# Mutating a minibinder against a Hyunsoonleella rhodanese-like protein

The target is a rhodanese-like domain-containing protein from Hyunsoonleella.

Target sequence: MMKQLSFLGIFMLVSITSGCQMNSGNSEVLKPSVFKDSISKENIQLVDVRKPKEFKEFHIPGAININYFSDYFLDSLMVLDPECSVFIYCRSGKRSSKSVEQFEKAGFEKIYQLEGGLLEWKSNAFPTVSE

Starting binder: QDIKILKKYIKYFKNNKELKKEVYRLLQLIIFIYRDPGNKEYKKDFFKTVEKFKKKVKGDEKFYPFLEELYEKIKKQ

In silico complex, binder last:
Amino acid sequence: MMKQLSFLGIFMLVSITSGCQMNSGNSEVLKPSVFKDSISKENIQLVDVRKPKEFKEFHIPGAININYFSDYFLDSLMVLDPECSVFIYCRSGKRSSKSVEQFEKAGFEKIYQLEGGLLEWKSNAFPTVSE
Amino acid sequence: QDIKILKKYIKYFKNNKELKKEVYRLLQLIIFIYRDPGNKEYKKDFFKTVEKFKKKVKGDEKFYPFLEELYEKIKKQ
Repeated sequence: MMKQLSFLGIFMLVSITSGCQMNSGNSEVLKPSVFKDSISKENIQLVDVRKPKEFKEFHIPGAININYFSDYFLDSLMVLDPECSVFIYCRSGKRSSKSVEQFEKAGFEKIYQLEGGLLEWKSNAFPTVSE
Repeated sequence: QDIKILKKYIKYFKNNKELKKEVYRLLQLIIFIYRDPGNKEYKKDFFKTVEKFKKKVKGDEKFYPFLEELYEKIKKQ
């Protein structure tokens, strides 16, 4: 009786942990150097939430563009995998911060933001590309 | 349906950033077409994107025929 209750309790805690984002997994703002190192890993998704014109001018290598101001922003998140980490950024951090709620609605558990956006990225002389 | 199939091609092209990026672009255009079927610009952009993509994957015996099927499906909408 007590062994089965302990086993069920452990199992339920593991299930809750797996089904819910941990405090560190909701949304975390990363310094540019940490963000840069993190996006070199596997199973990550790098999203620029700026407007298409801003993205074409310059962006972080490997980013895809999903415009935060699009009427279809939430639907566009369907192209991503909510089981994988998502790294989001904009120009200064404001749009990416506002977009976190929409990523959470779409089922994302591991959401990481670039502190200071592309402004801070470029001030660190980190690479960008154009289209 | 088409969304699920295209998402599998993200993994299929995981080692080619350019092709993977194009799959994401196609996915977004399909979502826009579905959400706003009266907007002819999304279909126009879709056809342009498919034509460019076909040139890049000409020798791919799985993906090239899929792109042709997808093109015809959207065209008949």

All structures and binding outcomes here are predicted by computation, and none has been measured.

## Round 1: What does valine in place of the binder's Gln28 do?

Result: The modelled interface improves greatly. Gln28, on helix 2, hydrogen-bonds to the backbone of the target's Asn65, whereas valine rests against the target's Val79, suggesting that a compact nonpolar group suits this spot. The binder's Arg25 also gains a salt bridge to the target's Glu131. This variant becomes the working design.

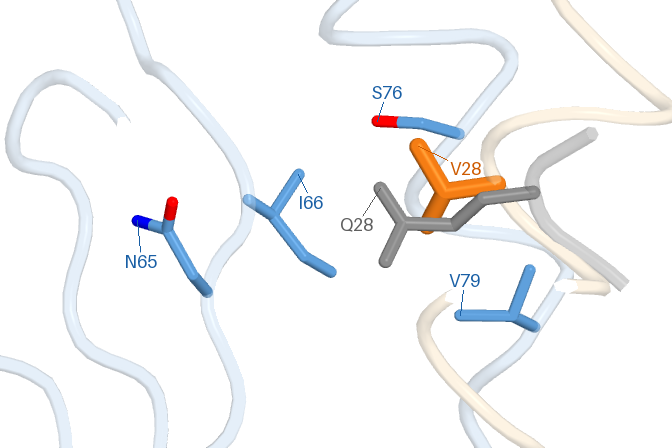
Valine in place of Gln28 near the target's Asn65 and Val79, with the old side chain gray, the new one orange and target residues blue. Throughout, dashed lines are the polar contacts of just the one model drawn; the text goes by what most predictions agree on, which may be fewer bonds.

## Round 2: How does the binder fare with lysine in place of Glu22, tyrosine in place of Arg25 and valine in place of Phe32?

Result: It falls far behind in the prediction, so the working design stays. Lys22 removes a like charge near the target's Glu131, but Tyr25 gives up the salt bridge to that residue. Val32 keeps contact with the target's Tyr72 and loses Ser70. Either loss could contribute.

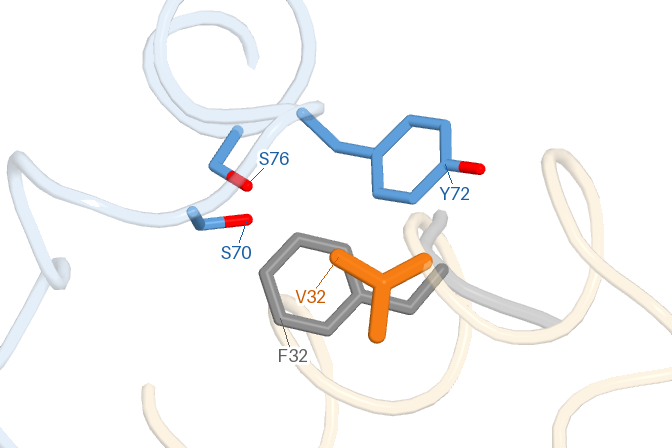
Valine in place of Phe32, with the target's Ser70, Tyr72 and Ser76.

## Round 3: What follows from isoleucine in place of Lys7, glutamate in place of Lys21 and arginine in place of Leu27?

Result: The predicted loss is large, and the binder cannot be placed reliably. In the working design, which stands, Lys7 and Leu27 lean on the target's Val79, while Lys21 pairs with its Glu131. Reversing that lysine's charge and bringing arginine to a nonpolar patch are both plausible causes.

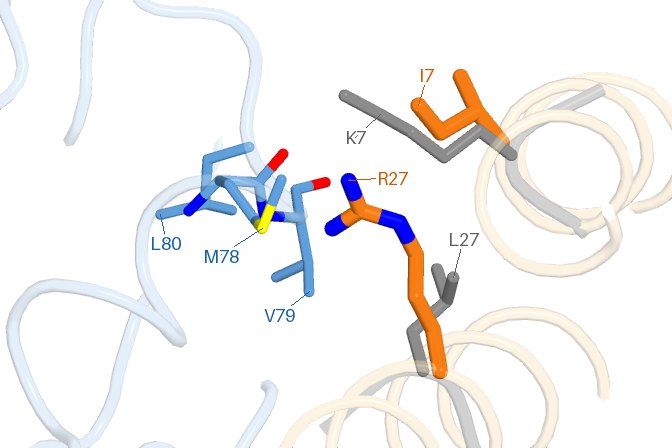
Isoleucine in place of Lys7 and arginine in place of Leu27, laid onto the earlier pose by the target's Met78, Val79 and Leu80.

## Round 4: What happens with methionine in place of Lys21?

Result: The variant ranks far worse and is dropped, with no dependable binding position. Lys21, on helix 2, lies against the target's Phe55 and forms a salt bridge with its Glu131. Methionine is similarly long but uncharged, so a nonpolar chain alone appears insufficient.

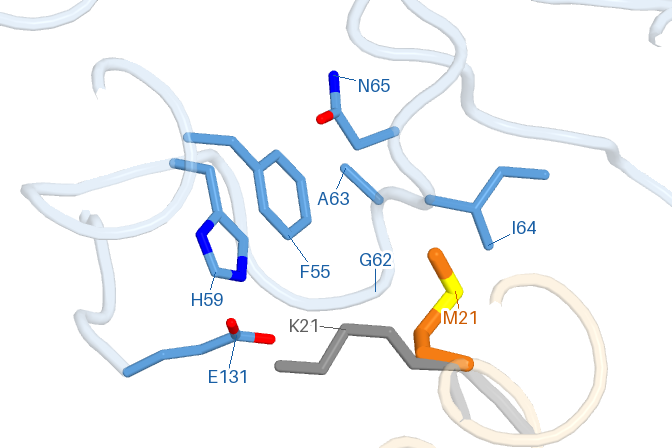
Methionine in place of Lys21, laid onto the earlier pose near the target's Phe55 and Glu131.

## Round 5: What about glutamate in place of Lys21, isoleucine in place of Val28 and asparagine in place of Asp36?

Result: The modelled interface deteriorates sharply, and none is kept. Glu21 hydrogen-bonds to the target's His59 but sets a negative charge beside its Glu131. Ile28 touches the target's Ile66 as well as Val79, and Asn36 stays against its Tyr72. Repulsion replacing the salt bridge is the likeliest cause, though it is not isolated.

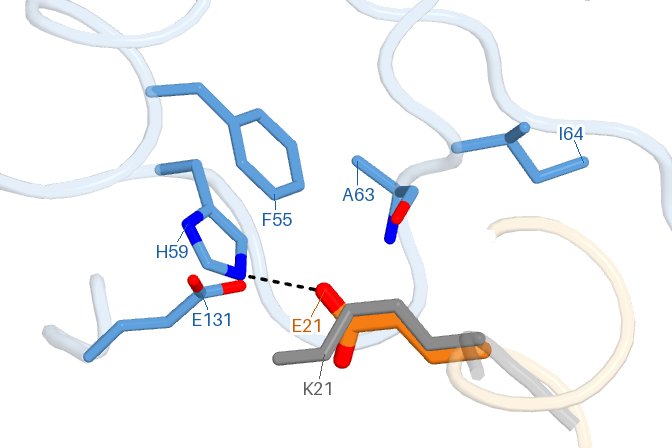
Glutamate in place of Lys21, with the target's Phe55, His59 and Glu131.

## Round 6: What comes of asparagine in place of Arg25, glycine in place of Arg35 and leucine in place of Asp36?

Result: This is a much poorer predicted binder, of uncertain placement, and is discarded. The two arginines supply salt bridges to the target's Glu131 and Asp75, which neither replacement can form. Glycine also tends to destabilize helices and cannot reproduce Arg35's packing against the target's Tyr72.

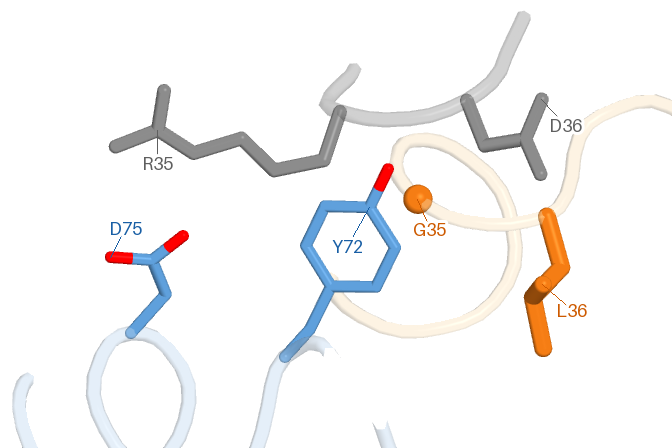
Glycine in place of Arg35 and leucine in place of Asp36, with the target's Tyr72 and Asp75.

## Round 7: How do glutamine in place of Lys21, phenylalanine in place of Tyr24 and threonine in place of Val28 affect the design?

Result: Together they rank far worse, yield no trustworthy pose and are set aside. Position 21 loses its charge, the ring lying on the target's Ile64 and Val79 loses its hydroxyl, and position 28 turns more polar. Given round 4, losing Lys21 could be enough.

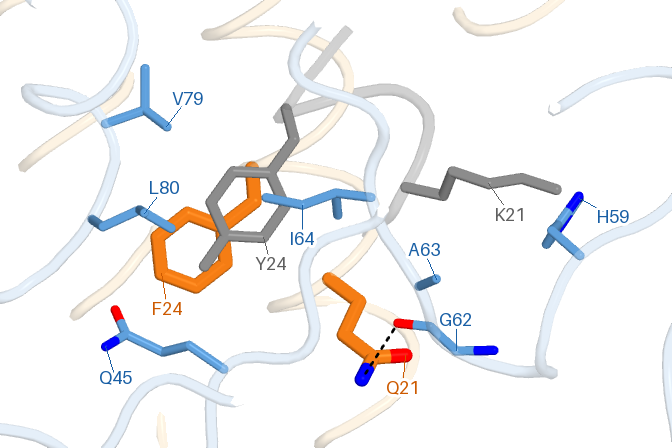
Phenylalanine in place of Tyr24 and glutamine in place of Lys21, with the target's His59, Ile64, Val79 and Leu80.

## Round 8: What is the effect of valine in place of Ile3, valine in place of Ile31 and lysine in place of Arg35?

Result: There is a predicted gain, and all three enter the working design. Val3 just grazes the target's Met78. Val31 keeps contact with the target's Asp75 and Met78 while leaving Ser76, and Lys35 preserves the Asp75 salt bridge. The binder's Val28 now reaches the target's Ile66. Smaller side chains may seat helix 2 more snugly, but no single mutation can be credited.

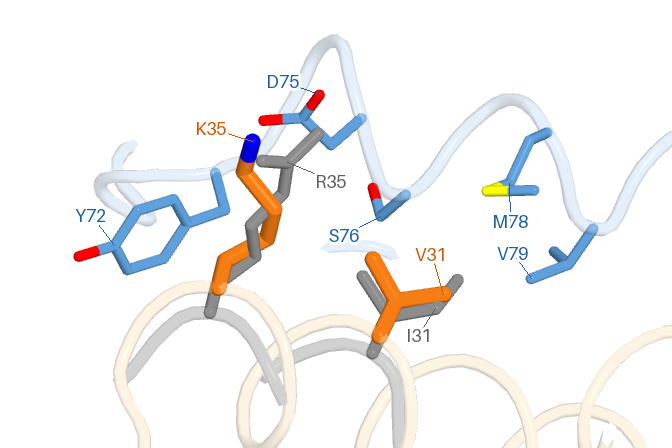
Valine in place of Ile31 and lysine in place of Arg35, with the target's Tyr72, Asp75, Ser76 and Met78.

## Round 9: What does glutamine in place of Arg25 change?

Result: The variant comes out behind in the prediction and is not adopted. The binder shifts, and Gln25 meets the target's Ile64 and hydrogen-bonds to its Asn65 backbone. Both Arg25's and Lys21's salt bridges to the target's Glu131 disappear, and the new contacts apparently fall short of compensating here.

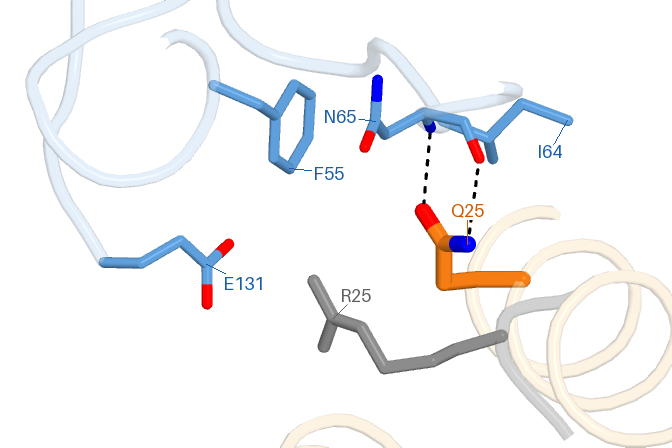
Glutamine in place of Arg25, with the target's Ile64, Asn65 and Glu131.

## Round 10: And leucine in place of Phe32?

Result: The predicted ranking is about the same, so Phe32 stays. Leucine keeps contact with the target's Tyr72 but loses Ser70 and Ser76, while the binder's Lys21 gains a hydrogen bond to the target's His59. An aromatic ring seems optional here.

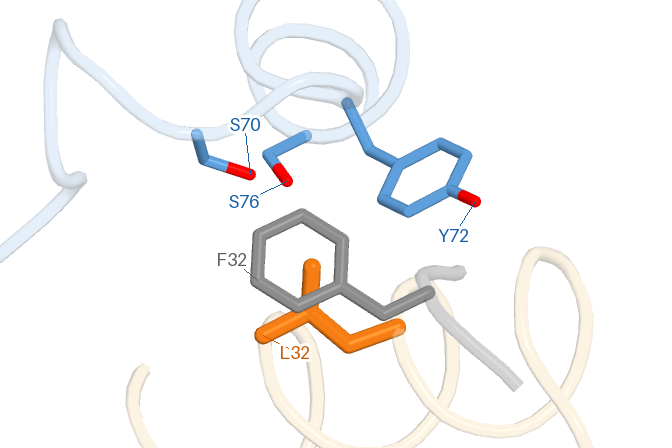
Leucine in place of Phe32, with the target's Ser70, Tyr72 and Ser76.

## Round 11: Where do arginine in place of Lys21, histidine in place of Arg25 and phenylalanine in place of Lys35 lead?

Result: They bring a large predicted loss and no credible pose, leaving the working design unchanged. All three original residues form salt bridges, two with the target's Glu131 and one with its Asp75. Only Arg21 remains reliably positive, so weakened charge pairing may contribute.

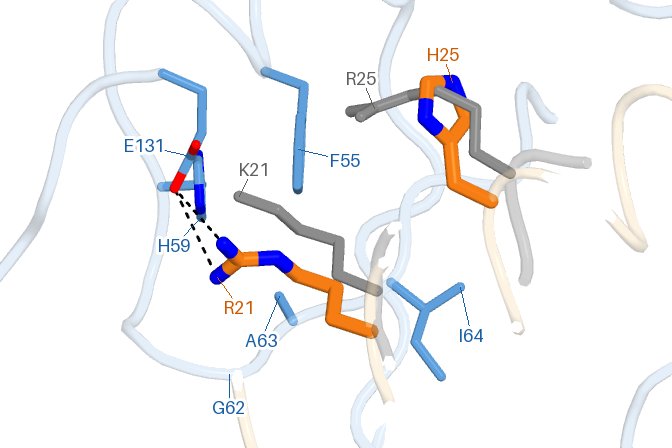
Arginine in place of Lys21 and histidine in place of Arg25, near the target's Phe55 and Glu131.

## Round 12: How does methionine in place of Lys21 fare in the present working design?

Result: It again ranks far worse and is rejected. The binder shifts, with Met21 lying against the target's Gln45 and Ile64 instead of Phe55 and Glu131, and the binder's Val28 leaves the target's Val79. Lysine may help hold helix 2 in position.

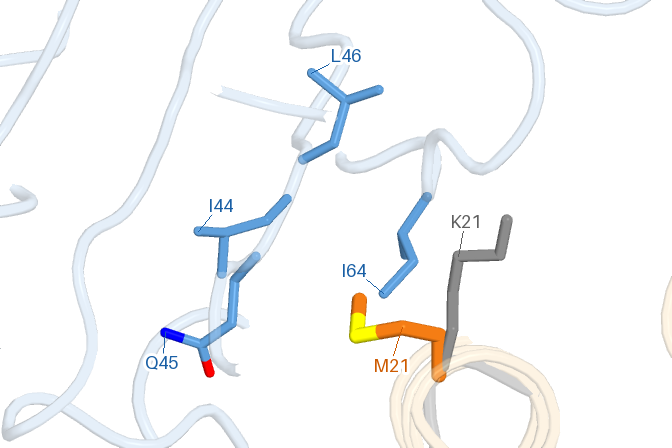
Methionine in place of Lys21, with the old binder laid onto the new pose by the target's Gln45 and Ile64.

## Round 13: What if alanine in place of Ile10 and valine in place of Ile30 accompany methionine in place of Lys21?

Result: The trio lands far behind in the prediction and is not retained. Ala10 loses a faint contact with the target's Val79, and position 30 has no lasting target contact either way. The binder shifts and Met21 sits on the target's Ile64, echoing round 12, so methionine probably suffices to explain the loss.

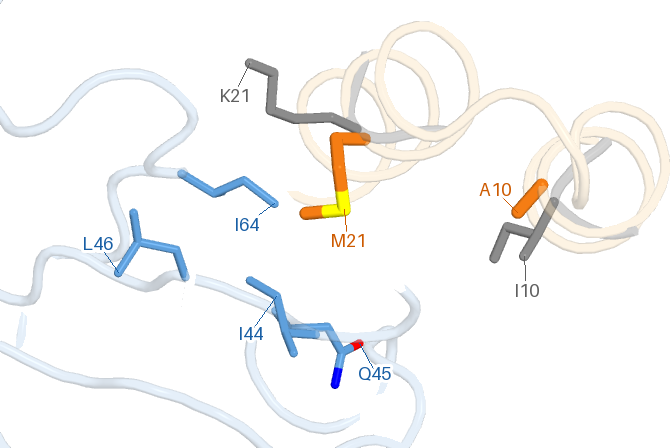
Methionine in place of Lys21 and alanine in place of Ile10, with the old binder laid onto the new pose by the target's Gln45 and Ile64.

## Round 14: What does arginine in place of Lys21 do alone?

Result: The modelled interface deteriorates greatly, so lysine stays. In a shifted pose, Arg21 rests on the target's Gly62 and Ile64, without the Phe55 contact or the Glu131 salt bridge. Since the charge is preserved, lysine's slimmer shape probably matters too.

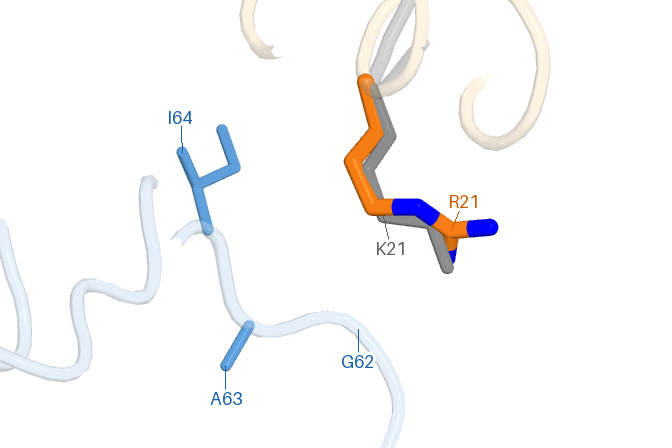
Arginine in place of Lys21, with the old binder laid onto the new pose by the target's Gly62, Ala63 and Ile64.

## Round 15: What happens with threonine in place of Tyr24?

Result: This much poorer predicted binder has no reliable placement and is dropped. Tyr24 reaches from helix 2 across the target's Ile64, Val79 and Leu80. Threonine is probably too short to cover that hydrophobic patch.

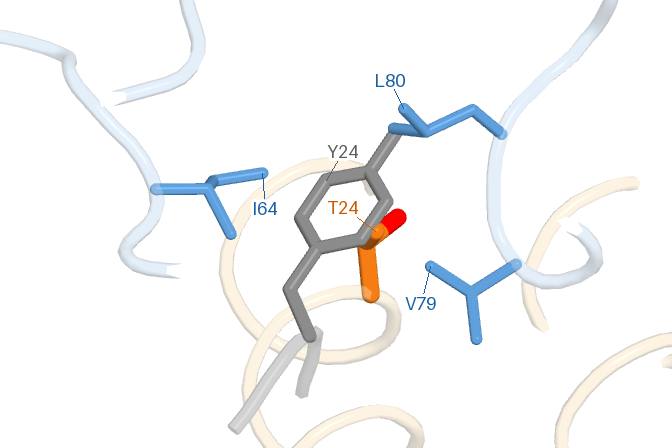
Threonine in place of Tyr24, with the target's Ile64, Val79 and Leu80.

## Round 16: What about serine in place of Gln1, glutamine in place of Arg25 and methionine in place of Lys54?

Result: The prediction is essentially level, and the working design stands. As in round 9, the binder shifts, Gln25 meets the target's Ile64 and Asn65, and both salt bridges to its Glu131 vanish. Positions 1 and 54 make no stable target contact, so the contacts do not explain why the earlier loss is absent.

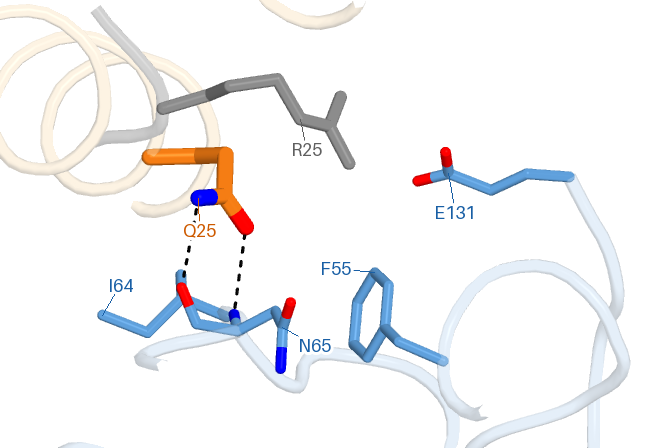
Glutamine in place of Arg25, with the target's Phe55, Ile64, Asn65 and Glu131.

## Round 17: What does leucine in place of Val31 bring?

Result: It brings a large predicted loss, and valine stays. Leu31 adds the target's Ser76 to its contacts with Asp75 and Met78, but the binder's Val28 and Phe32 lose the target's Ile66 and Ser70, respectively. The equally large isoleucine served earlier, so leucine's different branching may be what disturbs the fit.

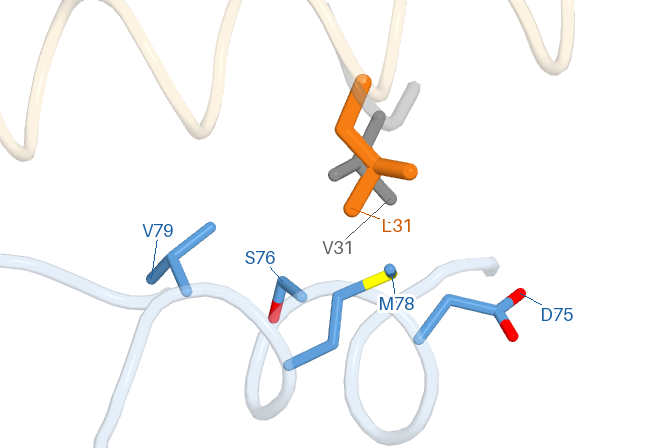
Leucine in place of Val31, with the target's Asp75, Ser76 and Met78.

## Round 18: How does tyrosine in place of Lys35 compare?

Result: It ranks far worse and is not kept. Tyrosine still lies against the target's Tyr72 and Asp75 but cannot form lysine's salt bridge with Asp75. Arginine also makes that bridge, which points to positive charge as the useful feature.

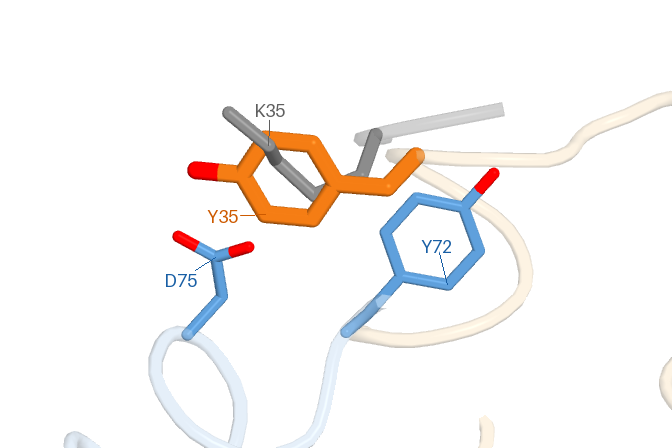
Tyrosine in place of Lys35, with the target's Tyr72 and Asp75.

## Round 19: What follows from glutamate in place of Val3, isoleucine in place of Leu27 and threonine in place of Asp36?

Result: The variant trails far behind in the prediction, its placement unresolved, and is discarded. In the working design, Val3 brushes the target's Met78, Leu27 sits on its Val79, and Asp36, in a loop, hydrogen-bonds to its Tyr72. Disturbing any of these could be responsible.

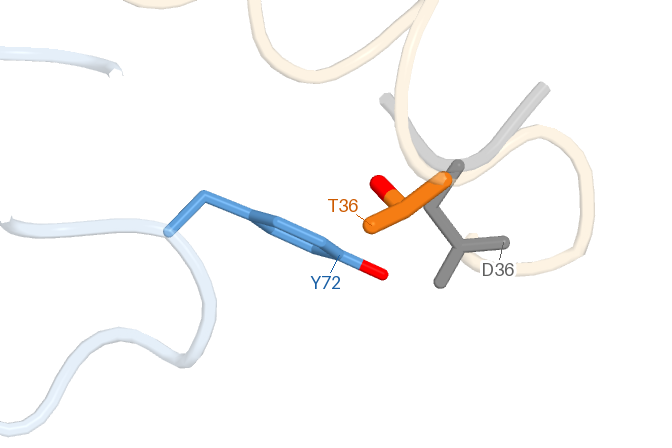
Threonine in place of Asp36, laid onto the earlier pose beside the target's Tyr72.

## Which design is best overall?

The design from round 8, carrying Val3, Val28, Val31 and Lys35, is a far better predicted binder than the start, and its interface is modelled with confidence.

Final binder: QDVKILKKYIKYFKNNKELKKEVYRLLVLIVFIYKDPGNKEYKKDFFKTVEKFKKKVKGDEKFYPFLEELYEKIKKQ

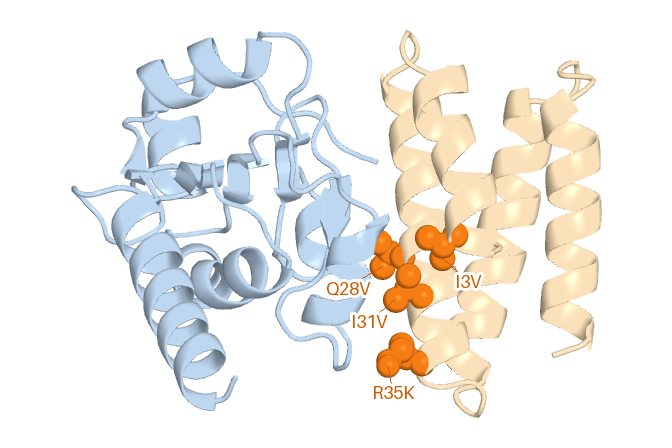
The final complex, with the target pale blue, the binder pale orange and side chains that differ from the start as orange spheres.

## What does this target want from a binder?

The predictions favor an interface carried by helix 2, with a nonpolar middle over the target's Ile64, Ile66, Met78, Val79 and Leu80. On the binder, that means a large side chain like Tyr24, compact valines at 28 and 31, and probably Leu27, which is changed only in combinations. Phenylalanine or leucine at 32 suits the target's Tyr72.

They also favor positive charges on either side: lysine specifically at binder position 21, by the target's Phe55 and Glu131, and lysine or arginine at 35, by its Asp75. Support for Arg25 is more mixed. The mutations to avoid, on these predictions, are any of the tested replacements for Lys21, a small residue at 24, leucine at 31 and an uncharged ring at 35.